Biochemist: The target is an O-methyltransferase from Paenibacillus, possibly just one domain of it: MEMTESLTKQLNMVFGKLSEELANLSSGIVFVQIRSNVIGKFGIRHDPFETSKTRPFQGTSGLTESQRNDFRRMAIQALGHKVGWTHGEIQFEFAVRQGKLRLSITFESNYNMSNLLPKFDLGGGWGGAGEIEGA

The starting minibinder is: MTVIEQLKEVAEIFEINLELAIEEFKNPPKGSDYDAKDYIEMYIQLRKNYIKRAKALLEELKQ

Predicted starting complex, target first:
């Protein structure tokens, strides 16, 4: 779809959708999976919960609206560092420490080995003409 | 990316973040400590980042 909204607009929509869930979380990872520069699956990877013998997982305050807005702006600004790939994942790890939002961003570029291999008549053997396609 | 596509991306990141900041200034979150000075500083920082990225694109074209 060549008329798809830009990745920047898509990421902005992601944070709009996740805002209420982030209000209940003080840490975690927001992820966006990208294929051909289109966000497909996105969500929040929650912290592992650990059961103790005597206490359930304790509740924490989530991100304030101001912190959610800060997060959103910082995530969009970070797209400027996405260079040279169209398939992969961006992970926005967030945590509130001493009342301050901390953000760490990981870019993962993905490639398919079949795009590097010569096409040697894959249906009938190793002979044949083909085209090697990039990621 | 073409140069035009790269320039559009640079501009769009700035424009969307500016719009978000302006909307927040008009409708401040409850309990926010940000005042008008903070939003002006946000604008200044957005402009600096935009200029920095545009200069990087220009420098790349000189190669």
């Amino acid at each position: 779809m060549e008329m798809t909204e830009s990745l920047t607009k898509q990421l902005n929509m992601v944070f709009g959708k996740l805002s209420e869930e982030l209000a209940n979380l003080s840490s975690g990872i927001v992820f966006v999976q990208i294929r051909s520069n289109v966000i497909g699956k996105f969500g929040i990877r929650h912290d592992p919960f650990e059961t103790s013998k005597t206490r359930p997982f304790q509740g924490t305050s989530g991100l304030t609206e101001s912190q959610r807005n800060d997060f959103r702006r910082m995530a969009i600004q970070a797209l400027g560092h996405k260079v040279g790939w169209t398939h992969g994942e961006i992970q926005f790890e967030f945590a509130v420490r001493q009342g301050k939002l901390r953000l760490s961003i990981t870019f993962e570029s993905n490639y398919n080995m079949s795009n590097l291999l010569p096409k040697f008549d894959l249906g009938g053997g190793w002979g044949g003409a083909g085209e090697i396609e990039g990621a | 990316m073409t140069v035009i596509e790269q320039l559009k991306e640079v501009a769009e990141i700035f424009e969307i973040n500016l719009e978000l900041a302006i909307e927040e200034f008009k409708n401040p979150p409850k309990g926010s400590d940000y005042d008008a000075k903070d939003y002006i500083e946000m604008y200044i920082q957005l402009r600096k980042n935009y200029i920095k990225r545009a200069k990087a694109l220009l420098e790349e074209l000189k190669q």

Structural biologist: Every structure and binding outcome here is a computational prediction, not an experimental measurement.

Biochemist: The first mutant combines E12R and I13E in the binder's first helix. What do the original residues touch?

Structural biologist: E12 hydrogen-bonds to target S6, rests against T8 and forms a salt bridge with K9, while I13 packs against I76, Q77 and L79. The pair is expected to hurt badly, and no reliable complex emerges. Arginine may repel K9, and glutamate may suit the largely nonpolar patch poorly. The starting design remains the current lead.

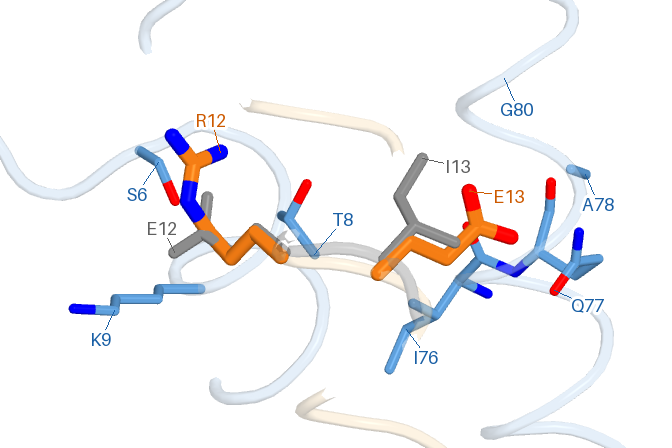
E12R and I13E overlaid on the earlier pose near target S6, K9, I76 and Q77, with old side chains gray, new ones orange and target residues blue. These views use one predicted model apiece and draw its polar contacts as dashes; the discussion ignores those that don't recur across predictions.

Biochemist: What about I16V with K37D?

Structural biologist: I16 lies against target T8, K9 and N12, whereas K37, in the second helix, has no lasting target contact. This mutant is expected to help and becomes the current lead. V16 keeps T8 and N12 and trades K9 for I76. The smaller side chain may fit more comfortably, but D37 could contribute despite staying off the interface.

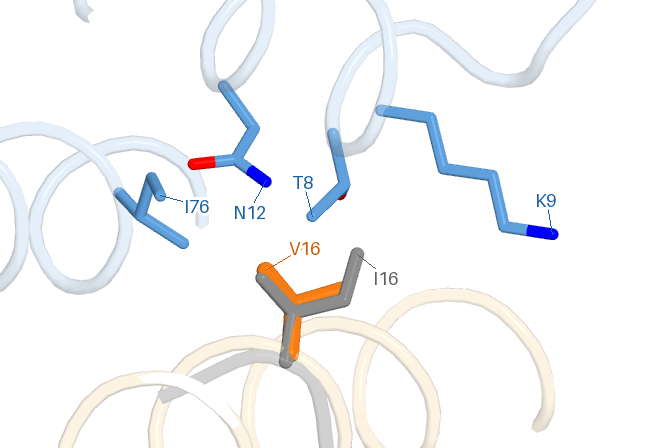
I16V beside target T8, K9, N12 and I76.

Biochemist: And V16M together with L20Q?

Structural biologist: V16 has the contacts just described, and L20 leans on target R72 and R73. The replacements are expected to hurt severely, leaving the binding arrangement uncertain. Methionine may be too long, or glutamine may pack poorly against the hydrocarbon stems of those arginines.

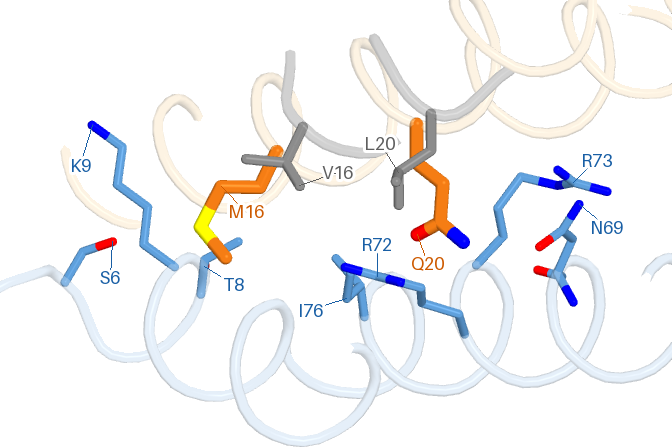
V16M and L20Q placed on the earlier pose near target T8, R72, R73 and I76.

Biochemist: How do Q45S and N49K fare in the second helix?

Structural biologist: Q45 makes no consistent target contact, and N49 sits against target Q77. Together they are expected to hurt a great deal. K49 hydrogen-bonds to Q77 and S45 stays clear, but binder N17 loses its hydrogen bond to the target's R73 backbone. That loss may matter, though neither replacement can be singled out.

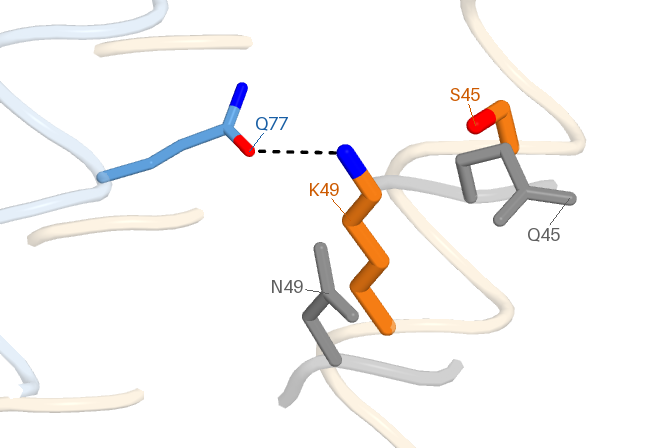
Q45S and N49K with target Q77.

Biochemist: What does I13V do alone?

Structural biologist: I13 meets target I76, Q77 and L79. Shortening it is expected to hurt. Valine still touches I76 and Q77 but no longer reaches L79, suggesting that isoleucine's extra carbon completes the hydrophobic packing.

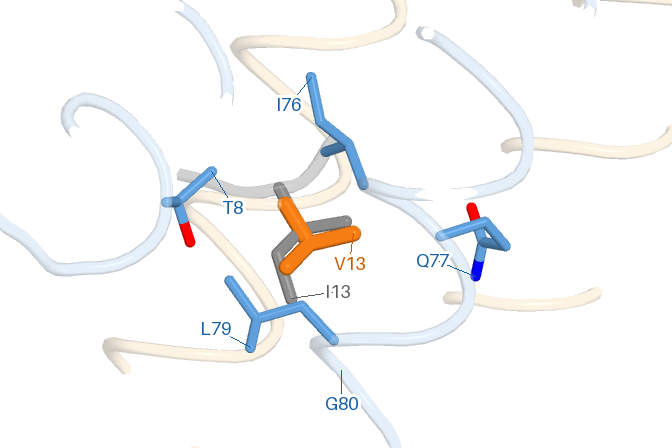
I13V near target I76, Q77 and L79.

Biochemist: Suppose we take E24S with P29E?

Structural biologist: E24 packs against and hydrogen-bonds to target N69, and forms a salt bridge with R73. P29, in the binder's loop, rests on E65 and S66. The combination is expected to hurt greatly, and the binder finds no convincing placement. Serine cannot supply the salt bridge, and a glutamate at 29 might be repelled by E65.

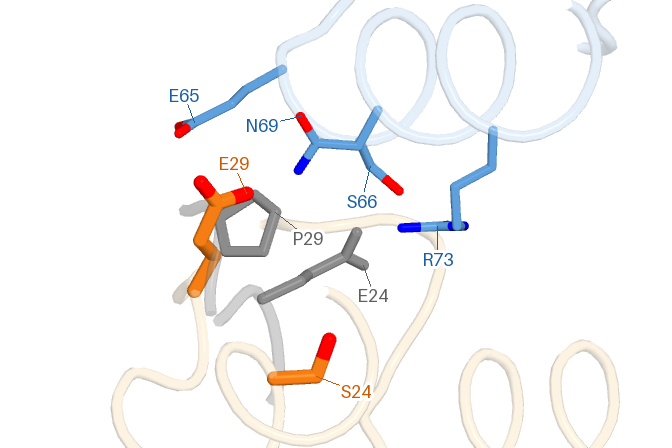
E24S and P29E superimposed on the earlier pose beside target E65, S66, N69 and R73.

Biochemist: What happens with N17L?

Structural biologist: N17 hydrogen-bonds to the target's R73 backbone and to Q77, while packing against R73 and I76. Leucine is expected to hurt badly, with no dependable complex predicted. It is similar in size but lacks the amide, so the polar interactions probably matter more than added hydrophobic surface.

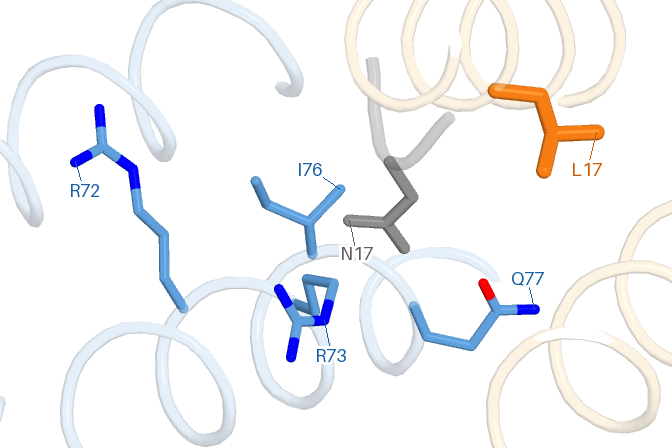
N17L laid onto the earlier pose near target R73, I76 and Q77.

Biochemist: And E24T by itself?

Structural biologist: E24 again starts out engaging target N69 and R73. This replacement is expected to hurt severely, and the binding geometry becomes uncertain. Threonine, like serine, is short and uncharged, so the position seems to need glutamate's reach, its charge or both.

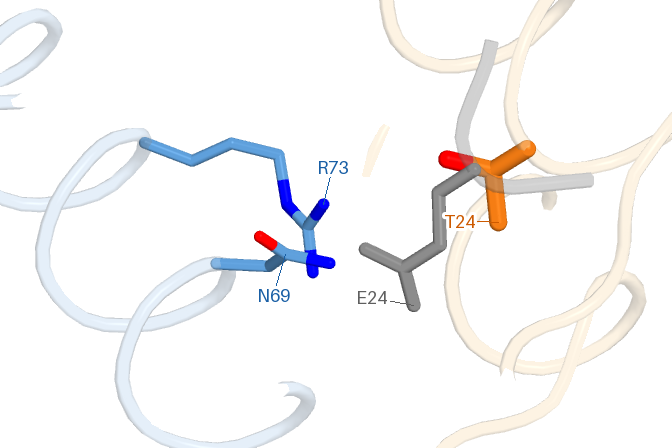
E24T overlaid on the earlier pose with target N69 and R73.

Biochemist: What about R53A, in the second helix?

Structural biologist: In the current lead, R53 touches target G80 and hydrogen-bonds to the backbone of Q77. Alanine is expected to help, so it is carried forward. A53 has no lasting target contact, and Q77 now hydrogen-bonds to binder N49 instead of N17. Removing the long arginine may let that edge settle differently, though the contacts don't fully explain the gain.

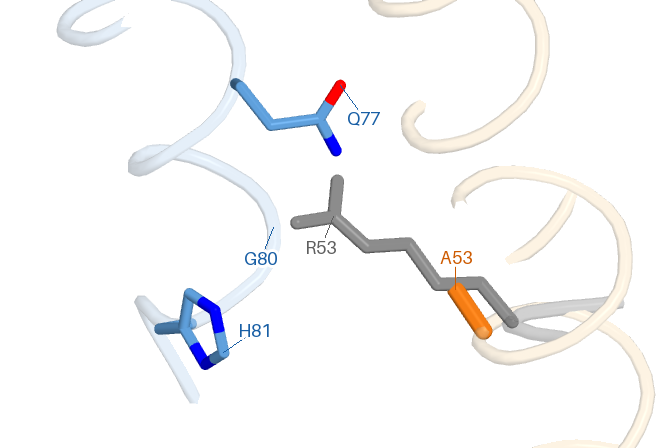
R53A near target Q77, G80 and H81.

Biochemist: How does V10E turn out?

Structural biologist: V10, in the first helix, has no regular contact with the target. The replacement is expected to hurt. E10 also stays off the interface, yet binder N49 loses its hold on target Q77, and binder F14 touches Q77 instead. Perhaps the new charge disturbs how the binder's helices sit together.

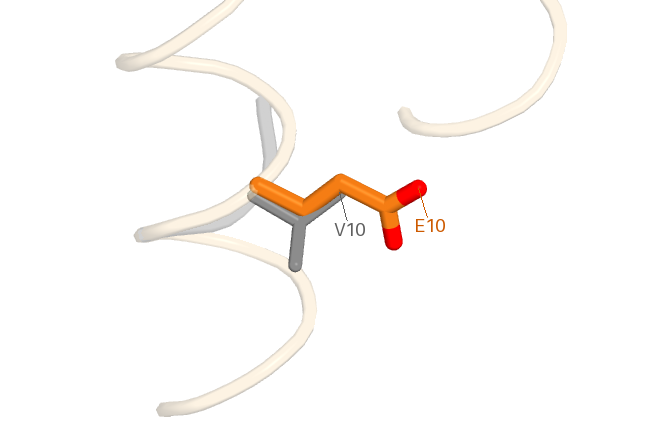
V10E, with no target residue close enough to be drawn.

Biochemist: And I13V, now that the current lead carries A53?

Structural biologist: I13 still packs against target I76, Q77 and L79. Once again, valine is expected to hurt. It picks up T8, and binder E9 gains a hydrogen bond to the T8 backbone, but L79 is lost as before. The repetition supports the idea that reaching L79 matters.

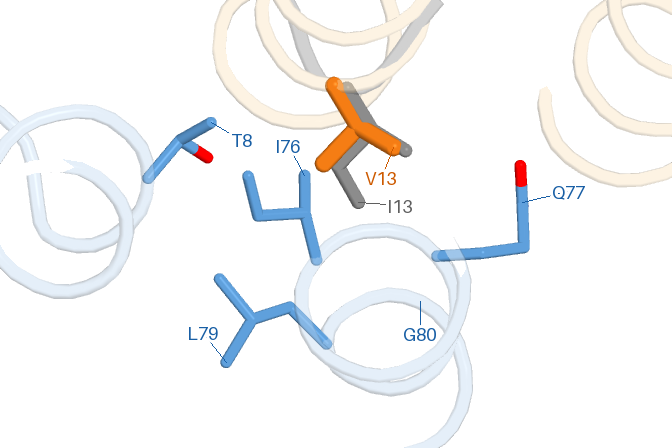
I13V among target T8, I76, Q77 and L79.

Biochemist: What comes of E12D with P29G?

Structural biologist: E12 now hydrogen-bonds to target S6 and touches T8 and K9, while P29 lies on E65 and S66. This mutant is expected to hurt greatly and yields no trustworthy arrangement. Aspartate shortens the reach, while glycine removes proline's ring and probably loosens the loop. This pair cannot tell us which matters.

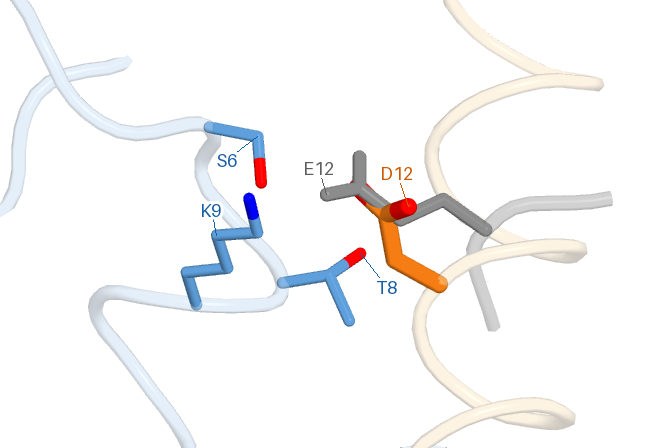
E12D placed on the earlier pose near target S6, T8 and K9.

Biochemist: What if we make V16A?

Structural biologist: V16 sits against target T8 and N12. Trimming it is expected to hurt badly, and no clear binding mode remains. Alanine probably leaves too little side chain to fill the space.

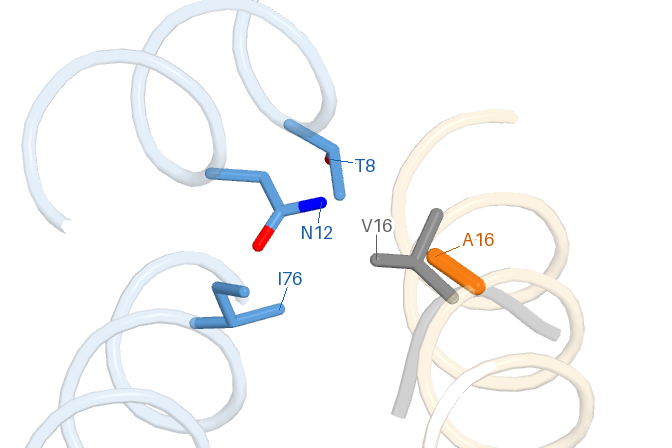
V16A superimposed on the earlier pose beside target T8, N12 and I76.

Biochemist: How about M42I and N49S?

Structural biologist: M42, in the second helix, rests on target R73, and N49 both packs against and hydrogen-bonds to Q77. The two are expected to hurt a great deal. I42 and S49 only graze those partners, and the binder's loop residue Y34 stops packing against target D70. The shorter side chains plausibly weaken support from this side of the binder.

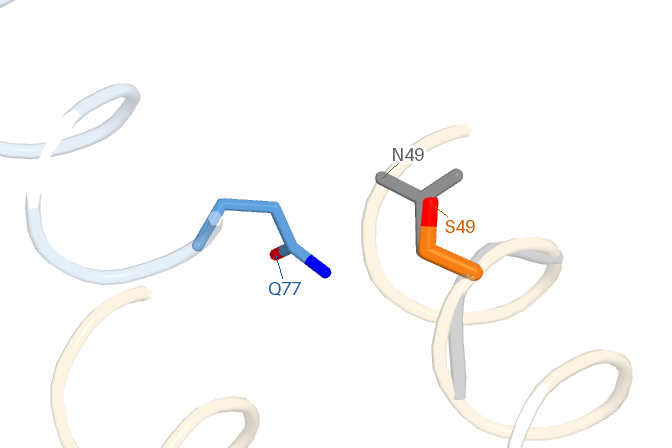
N49S with target Q77.

Biochemist: And E12N combined with M42F?

Structural biologist: E12 engages target S6, T8 and K9, and M42 touches R73. The mutant is expected to hurt severely, with no reliable placement on the target. Losing the negative charge near K9 could be responsible, as could crowding by the rigid phenyl ring.

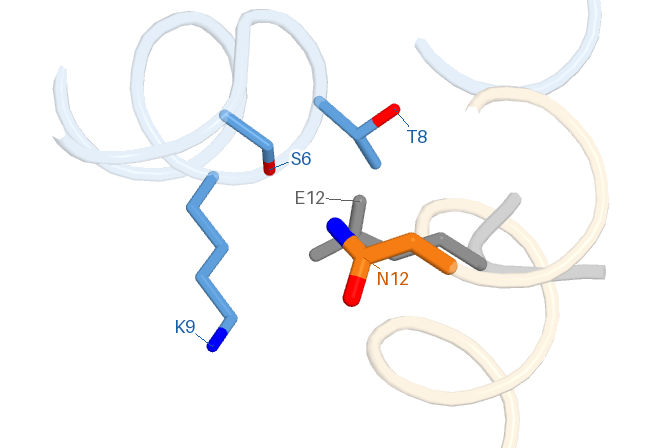
E12N laid onto the earlier pose near target S6, T8 and K9.

Biochemist: What about V16L with S32V?

Structural biologist: V16 contacts target T8 and N12, while S32, in the loop, only brushes S66. These replacements are expected to hurt greatly, leaving the complex poorly defined. Position 16 may prefer side chains that branch near the backbone, as valine and isoleucine do, although S32V could instead be upsetting the loop.

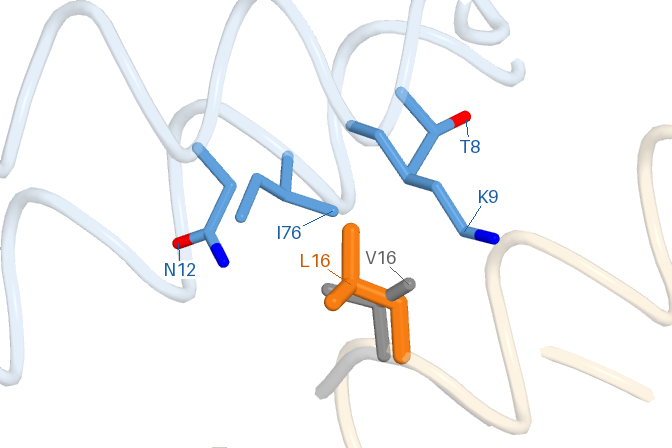
V16L overlaid on the earlier pose with target T8, K9, N12 and I76.

Biochemist: How does E12D fare alongside A21L?

Structural biologist: E12 has its contacts with target S6, T8 and K9, and A21, in the first helix, scarcely reaches R73. The pair is expected to help, and this mutant becomes the current lead. D12 keeps S6 and T8 but lets go of K9. L21 packs against R73, which binder M42 no longer does. Binder E9 gains contact with target L7 and a hydrogen bond to the T8 backbone, and I13 adds T8. Either replacement could account for the gain. Aspartate is tolerated here, which casts suspicion on P29G in the earlier pairing.

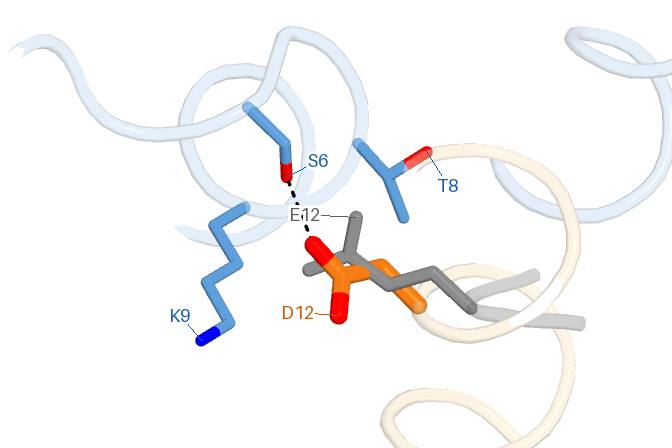
E12D beside target S6, T8 and K9.

Biochemist: And P29K?

Structural biologist: P29 still rests on target E65 and S66. Lysine is expected to hurt badly. Despite its charge complementing E65, it makes no lasting target contact, and binder E24 loses its hydrogen bond to target N69. Glutamate, glycine and lysine all appear in poorer mutants, suggesting that proline's ring and stiffness matter, though only lysine is tested alone.

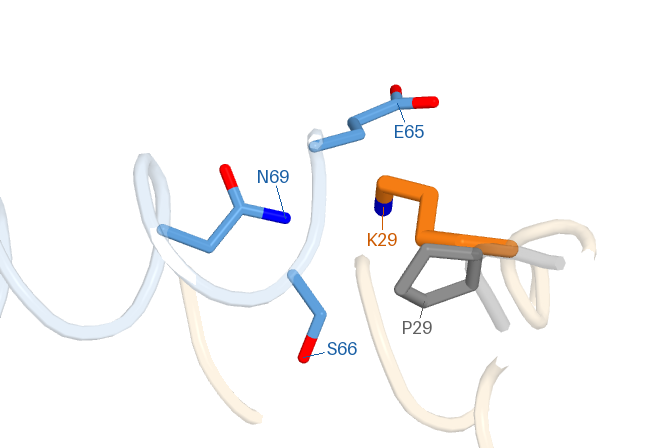
P29K near target E65, S66 and N69.

Biochemist: Which design comes out best overall?

Structural biologist: The one carrying E12D, I16V, A21L, K37D and R53A. It is predicted to bind far better than the start, with a confidently modelled interface. Its sequence is: MTVIEQLKEVADIFEVNLELLIEEFKNPPKGSDYDADDYIEMYIQLRKNYIKAAKALLEELKQ

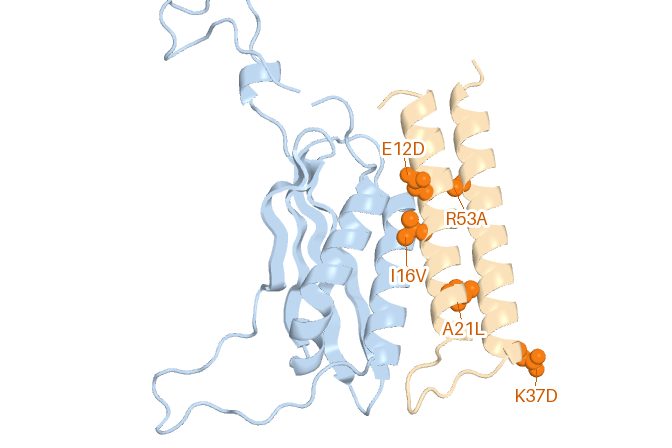
The final complex, with the target pale blue, the binder pale orange and side chains that differ from the start as orange spheres.

Biochemist: So what does this target want from a binder?

Structural biologist: The predictions favor a first helix that mixes well-fitted hydrophobic residues with specific polar ones. Isoleucine at 13 reaches target L79, and valine at 16 fits against T8 and N12. Leucines at 20 and 21 lie along target R73, although neither is tested alone. Asparagine at 17 hydrogen-bonds to the R73 backbone, and glutamate at 24 engages N69 and R73. An acidic residue at 12 and glutamate at 9 hold the stretch from target S6 to T8.

Beyond that helix, they favor proline at 29 against target E65 and S66, with Y34 hydrogen-bonding to D70, N49 to Q77, and a small alanine in place of arginine at 53.

They argue against shrinking 13 or 16, making 17 hydrophobic, putting a short neutral residue at 24, replacing the proline at 29 or introducing glutamate at 10. Longer side chains at 16 and non-acidic ones at 12 also look risky, though that evidence comes only from paired replacements.